The target is malate dehydrogenase.

Target sequence: MLEQFHVPEDIAVRVPGTGLFSTVRDIFKTLGMQERDSEQAAEVLVFADLRGIETHGVSNLMKVYIEWLNDGLINPRPGLQVESEYGAIANVNGDGGLGLVLGPVGMQMAIDRAEQHGIGSVTMSNAGHLGPCAYTAMMPLERDMIGLSMTTGGVGMVPTFGSKPMVGINPLGFAAPTSTEPPFVFDAAMASVAGNKVELAKRLGVELSPGWVAGPDGTPIMEKGPIPDEFSFLPLGATRELGSHKGYSLALMIDVLTGILSGTGPGFRNNMVFSHYFCAIKIEAFTDPNRFKQDMDDYMRALVDTPPAPGHERVIYAGLPEYETQLDRLANGIPLHPEVVEWFAGITSELAVENAVRKISGT

Starting minibinder: MEFFKIFFKGANALVMALQVLEILLKKEKKLEKKIDDDDDDDDDDKEALEETEETIEDLLEYIPWYIKNN

Backbone model:
Amino acid sequence: MLEQFHVPEDIAVRVPGTGLFSTVRDIFKTLGMQERDSEQAAEVLVFADLRGIETHGVSNLMKVYIEWLNDGLINPRPGLQVESEYGAIANVNGDGGLGLVLGPVGMQMAIDRAEQHGIGSVTMSNAGHLGPCAYTAMMPLERDMIGLSMTTGGVGMVPTFGSKPMVGINPLGFAAPTSTEPPFVFDAAMASVAGNKVELAKRLGVELSPGWVAGPDGTPIMEKGPIPDEFSFLPLGATRELGSHKGYSLALMIDVLTGILSGTGPGFRNNMVFSHYFCAIKIEAFTDPNRFKQDMDDYMRALVDTPPAPGHERVIYAGLPEYETQLDRLANGIPLHPEVVEWFAGITSELAVENAVRKISGT
Amino acid sequence: MEFFKIFFKGANALVMALQVLEILLKKEKKLEKKIDDDDDDDDDDKEALEETEETIEDLLEYIPWYIKNN
Repeated sequence: MLEQFHVPEDIAVRVPGTGLFSTVRDIFKTLGMQERDSEQAAEVLVFADLRGIETHGVSNLMKVYIEWLNDGLINPRPGLQVESEYGAIANVNGDGGLGLVLGPVGMQMAIDRAEQHGIGSVTMSNAGHLGPCAYTAMMPLERDMIGLSMTTGGVGMVPTFGSKPMVGINPLGFAAPTSTEPPFVFDAAMASVAGNKVELAKRLGVELSPGWVAGPDGTPIMEKGPIPDEFSFLPLGATRELGSHKGYSLALMIDVLTGILSGTGPGFRNNMVFSHYFCAIKIEAFTDPNRFKQDMDDYMRALVDTPPAPGHERVIYAGLPEYETQLDRLANGIPLHPEVVEWFAGITSELAVENAVRKISGT
Repeated sequence: MEFFKIFFKGANALVMALQVLEILLKKEKKLEKKIDDDDDDDDDDKEALEETEETIEDLLEYIPWYIKNN
């Protein structure tokens, strides 16, 4: 994540991860969720904050989930239904539940099938916003499995040469285990920029970067400037000349594997209806897991040891900055904007929930 | 230690736990020196040291538990 979207260290309030977890859990519980589901949802949100994925942490999403639960847009007690099952495959209806709970359920079903068959795949329809794909993508790692998570729920992106949004932002998460090095964890939308980041930039008065969005007629905005009131997201690559047809096609592949394969349908007819795809791959079915993890360590280490190009301090790989952030935040607490800490004091008072989101002493 | 059971994941859990412990031990030493030097001796530093030591204790419970159960 770009540095301008992190809370500046000089104004950040560091709160204990334990207090954030218990407060978020208790908020979900008071909104009608069962204890176990409340713990799972809090785990996914706090995971995002621990890894520096602020677009999917409490600062951006806690209020949104509260509003959706209060408005009846999320079923706090879903009755999950297996729509079809075929060997290593399942298609599951999430019954409108919270995606922070449904995602881990779907990936666990894929893991269970991978244990038995070597690979497991689960599609999920009628599901909620997944949160960060990294969480579910990383679940298989402790079982010596590769994890793959995909989600869709909207139509915010223009096709290459298109004048209006027709394709989802469509993040993909992919994780592979290592032995001692930080694992490889890819988590990115197929758009040039995450949707929550543009809304954050608009709120903060941060200027638009070239190639983030298209104007109302689908024309890519390729100069720095104010974010327009009406815009669409551009595919990875921004313009055809820079390769946007590749990002657009990757987004379509995700729409196919999530919305269409689950039976939900294409995103342009089902805006705000979330669908997911989860896959777990048992490494032992292909090769020795210990050799695999040693080769991953060697590769990750070799990448970081690559001499950087001028103007850069080091080569990094996906998951490394998040791992390093997690070390810091597990040790030193989670940095939040003071306004977010104040907001927790208000919302917990309103909900009659104990507020443990408090400044760590000496910070 | 329940928090650490949740947030240390996979085969890297022990490595991450040891790395976090190293960060905490360095923080503890820095805070102890700061308090002993009296140049910046206030209640915030003493409370920060206590909280750091509590976190170290929780982690020192987690690590043997992880080794025994994994």

Every structure and binding outcome here is computed, and none comes from a measurement.

Is the binder replacement F7L predicted to bind better than, worse than, or the same as the starting design? Worse. F7, in the binder's first helix, rests against target F21, E43, V46, F47 and L50, and its backbone hydrogen-bonds to target Q326. Leucine keeps only L50, probably because it covers less of this largely hydrophobic patch than the ring does. The starting design remains the incumbent, the best so far.

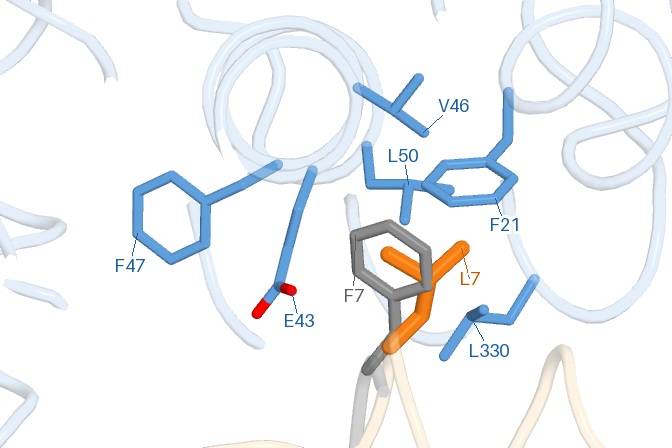
F7L, with the old side chain gray, the new one orange, and target residues including F21, F47 and L50 blue. In every panel, a dashed line is a polar contact in that particular model; only those that persist from model to model count as bonds in the text.

Can a variant with F7R, L24V and E47D out-bind the incumbent in the prediction? No, it falls short. Arginine forms a salt bridge with target E43 but gives up F21, V46 and F47. In the binder's second helix, V24 still meets target A331. In the third, the shorter D47 loses the hydrogen bond to target S361. Either loss could contribute.

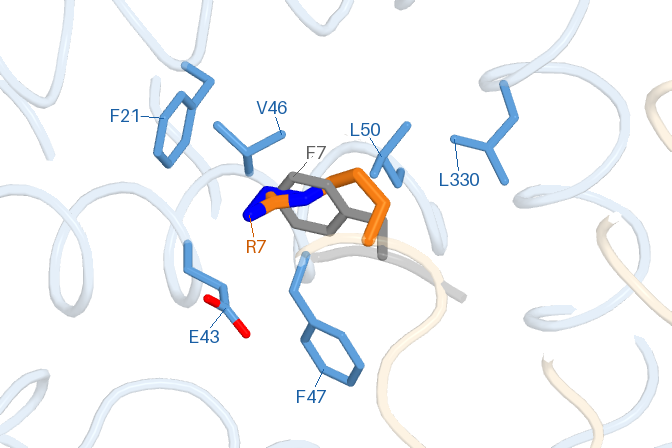
F7R among target F21, E43, V46, F47 and L50.

What verdict describes the predicted effect of F3S, F7R and L24F? Decline, and a large one. Binder F3, in the first helix, lies against target G17, T18 and L330, whereas serine holds no lasting contact. R7 again pairs with target E43 but leaves V46, F47 and L50, and binder I6 loses its packing too. F24 adds target L330, apparently too little to compensate.

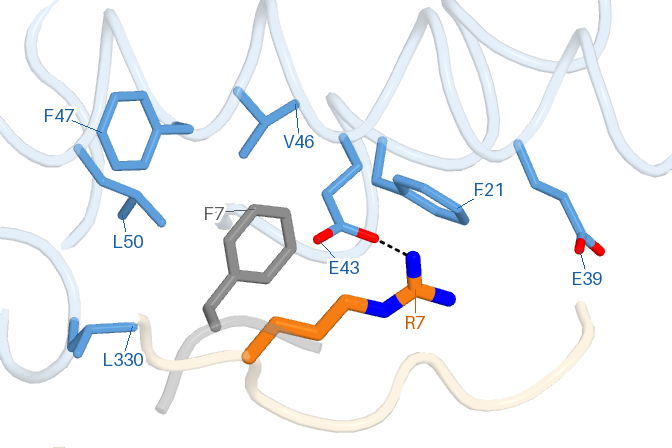
F7R beside target F21, E39, E43 and F47.

What is the modelled binding outcome of F7H, M16I and D44P? A large reduction. Histidine retains much of the phenylalanine's packing but loses target F47 and the backbone bond to Q326. In the second helix, binder M16 spans target Y323, Q326 and L327, and the shorter, branched isoleucine drops Q326. Binder position 44 only grazes the target either way, though proline may distort the third helix.

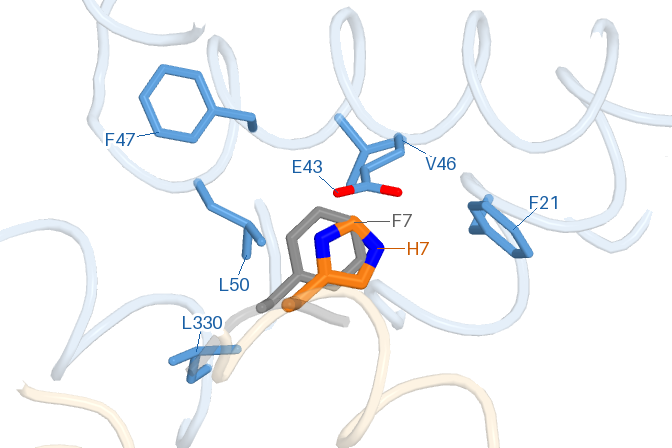
F7H with target F21, E43, V46 and F47.

Do F3S, K9H and N12L leave predicted binding better, worse or the same? Worse. Binder N12, early in the second helix, hydrogen-bonds to target T178 and the backbone of S179 and E181. Leucine's side chain cannot do this and touches target P183 instead. In the binder's loop, H9 trades a salt bridge with target E43 for a hydrogen bond, while S3 keeps only target T18. Polar and nonpolar losses come together, so the cause is unresolved.

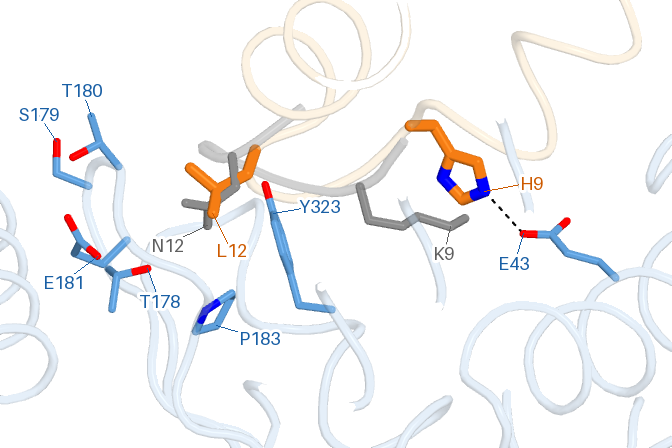
N12L and K9H with target E43, T178, E181 and P183.

Can the combination of F3L, F4P and F7L beat the incumbent's computed binding? No, it ranks lower. L3 only brushes target T18, and L7 contacts target T18, L50 and L330, leaving most of the ring's patch. Binder position 4 has no stable contact before or after, but proline could unsettle the first helix.

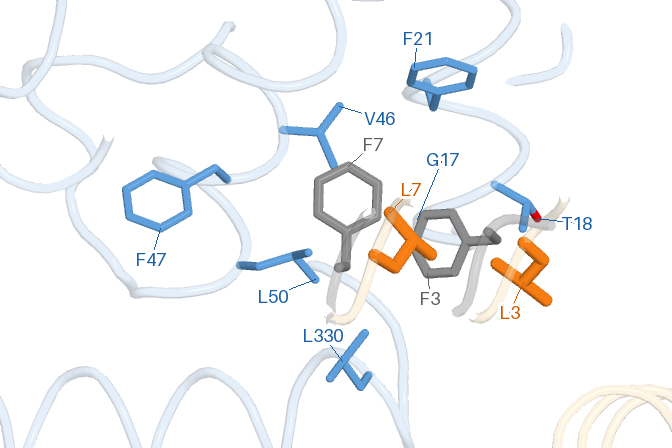
F7L and F3L near target T18, F21, L50 and L330.

What does I23G do to predicted binding? It declines. Binder I23, in the second helix, sits against target L327 and A331, and glycine has no side chain to reach them. The cost belongs to this replacement alone, plausibly through lost packing, a more flexible helix, or both.

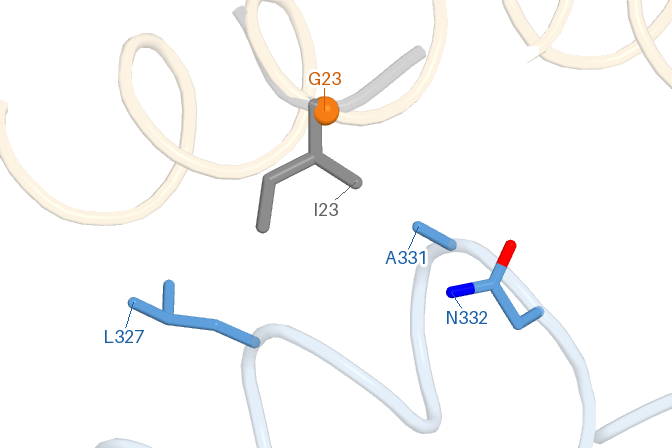
I23G opposite target L327, A331 and N332.

What binding outcome is expected from F8W, A11K and E51L? A large reduction. In the binder's loop, W8 touches target L330 as phenylalanine does. A11 hardly meets the target, while lysine gains a salt bridge with target D144 but approaches the like charge of target K293. In the third helix, L51 exchanges hydrogen bonds with target S361 for packing against I360. Repulsion may offset the new bridge, though this trial cannot isolate it.

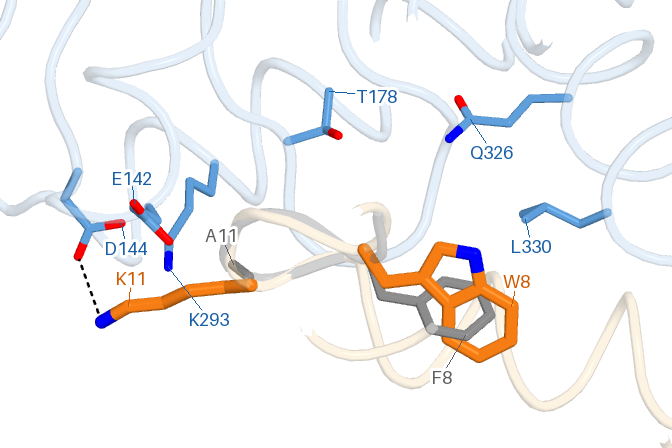
A11K and F8W with target D144, K293 and L330.

Is a variant with F3S, F7I and E51G better, worse or the same in predicted binding? About the same. S3 touches target T18 and F21, I7 shifts to target G17, T18 and L330, and G51 lets go of target S361. Elsewhere, binder A11, N12 and A48 gain packing against target E142, P183 and G362, respectively, although N12 loses hydrogen bonds. The gains may balance the losses, but the contacts do not clearly explain the tie. The incumbent stays.

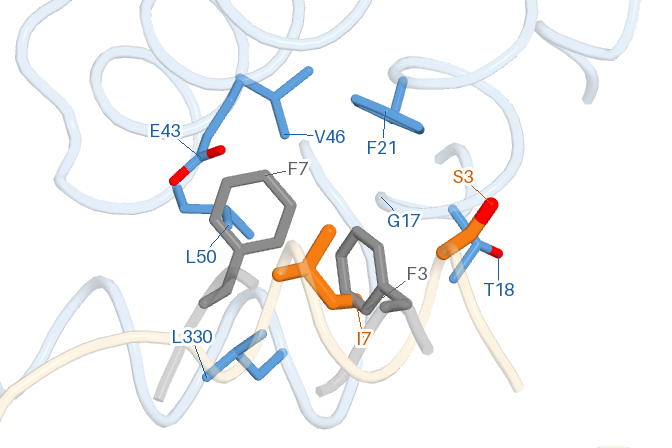
F7I and F3S near target G17, T18, F21 and L330.

Can F3V, K9R and K27R together out-bind the incumbent in the model? No, they fall short. R9 preserves the salt bridge with target E43. R27, in the second helix, keeps the hydrogen bond to target N332 and adds one to the backbone of A331. Valine, however, holds only target T18, and binder F7 slips off target E43 and F47. Poorer first-helix packing is the likelier cause.

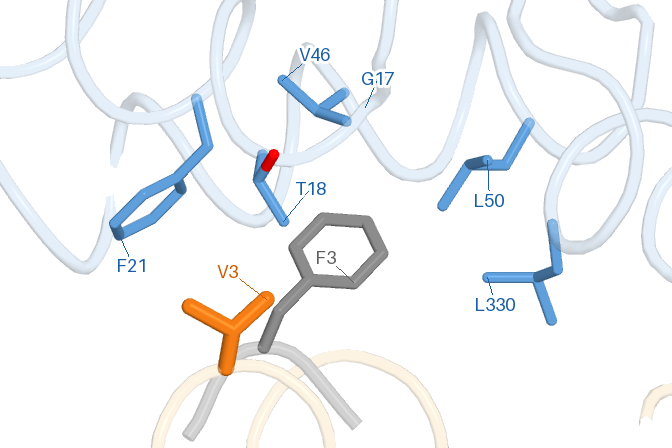
F3V beside target G17, T18 and L330.

Which word sums up the computed effect of V20W? Decline, a steep one. Binder V20, in the second helix, nestles against target L327, L330 and A331. With tryptophan, the prediction cannot place the binder reliably, so there are no new contacts to interpret. The large ring presumably does not fit where valine does.

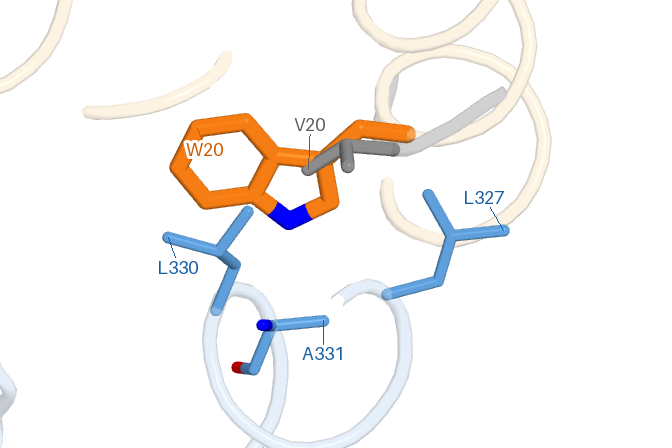
V20W with target L327, L330 and A331.

What is the predicted binding outcome of I6R? An improvement. Binder I6, in the first helix, lies against target F21 and E43. Arginine keeps both contacts and adds a salt bridge with E43. Its long hydrocarbon stem seems to do isoleucine's job while its charged tip pairs with the acid. I6R is carried forward in the new incumbent.

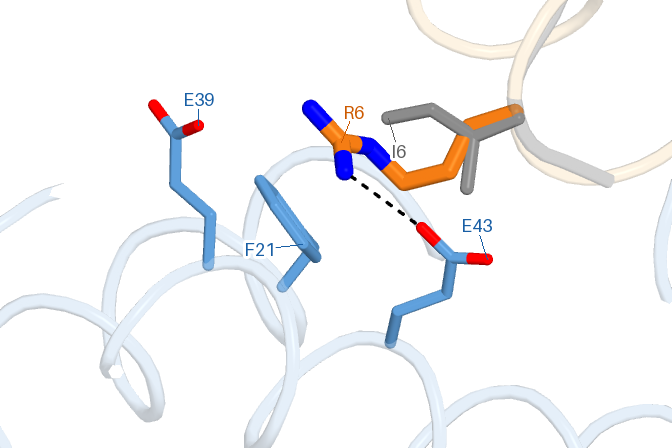
I6R next to target F21, E39 and E43.

Does adding N12R, I23K and E47D make this incumbent's modelled binding better, worse or the same? Worse. R12 spreads over target T180, E181, P182 and Y323 and makes new hydrogen bonds, but forfeits those to T178 and the E181 backbone. K23 still meets target L327 and A331, now bringing a charge near nonpolar surface. D47 again loses the bond to target S361, and binder F7 loses target F21 and Q326. The arginine's wider reach apparently cannot make up the difference.

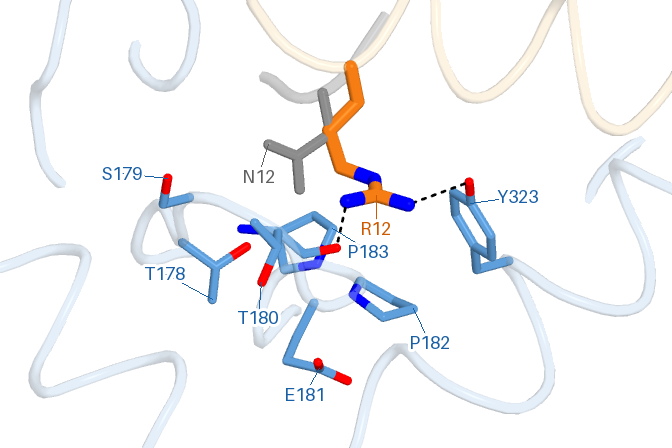
N12R among target T178, T180, E181 and Y323.

Can a variant with D45L, A48G and P64A out-bind the incumbent? Yes, it is predicted to. All lie in the binder's third helix and do little directly: L45 grazes target G362, G48 gives up alanine's packing against target S361, and position 64 still has no stable contact. Meanwhile, unchanged binder D44 gains packing against S361 and hydrogen bonds to the G362 backbone, while binder E47 loses its bond to S361. The helix may settle more favorably, though no single replacement can take the credit. All three are kept.

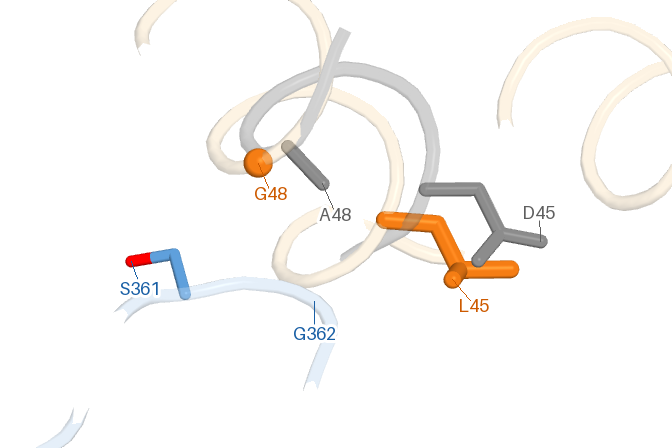
A48G and D45L near target S361 and G362.

The best design overall carries I6R, D45L, A48G and P64A. It is predicted to bind far better than the start, with a confidently modelled interface.

Final sequence: MEFFKRFFKGANALVMALQVLEILLKKEKKLEKKIDDDDDDDDDLKEGLEETEETIEDLLEYIAWYIKNN

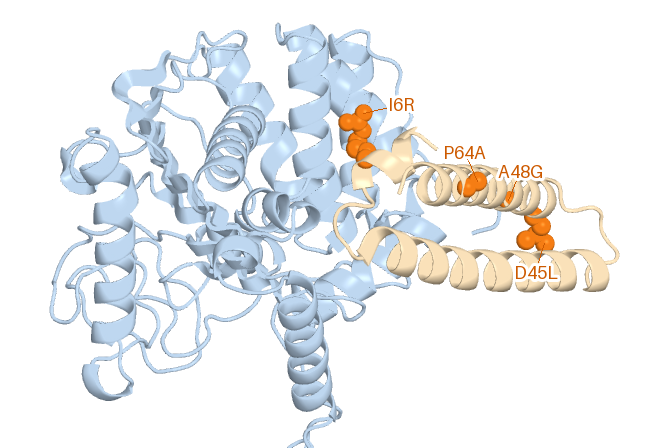
The final complex, with the target pale blue, the binder pale orange, and side chains that differ from the start as orange spheres.

So what does this target want from a binder? In the first helix, the predictions favor phenylalanine at binder position 3, against target G17, T18 and L330, and at 7, against target V46, F47 and L50. Variants replacing either rank lower, apart from one combination that ties. Target E43 is well served by positive side chains at binder 6 and 9, which leave F7 in place.

In the second helix, they favor a hydrogen-bonding asparagine at binder 12, on evidence from combined replacements, and a nonpolar face of binder M16, V20 and I23 along the target's helix from Y323 to A331. In the third, binder D44, E47 and E51 meet target S361 and G362 through hydrogen bonds and packing.

The clearest things to avoid in these predictions are tryptophan's bulk at binder 20, glycine at 23 and leucine at 7. Less certainly, they also disfavor prolines within helices and salt bridges that cost existing packing or bring like charges together.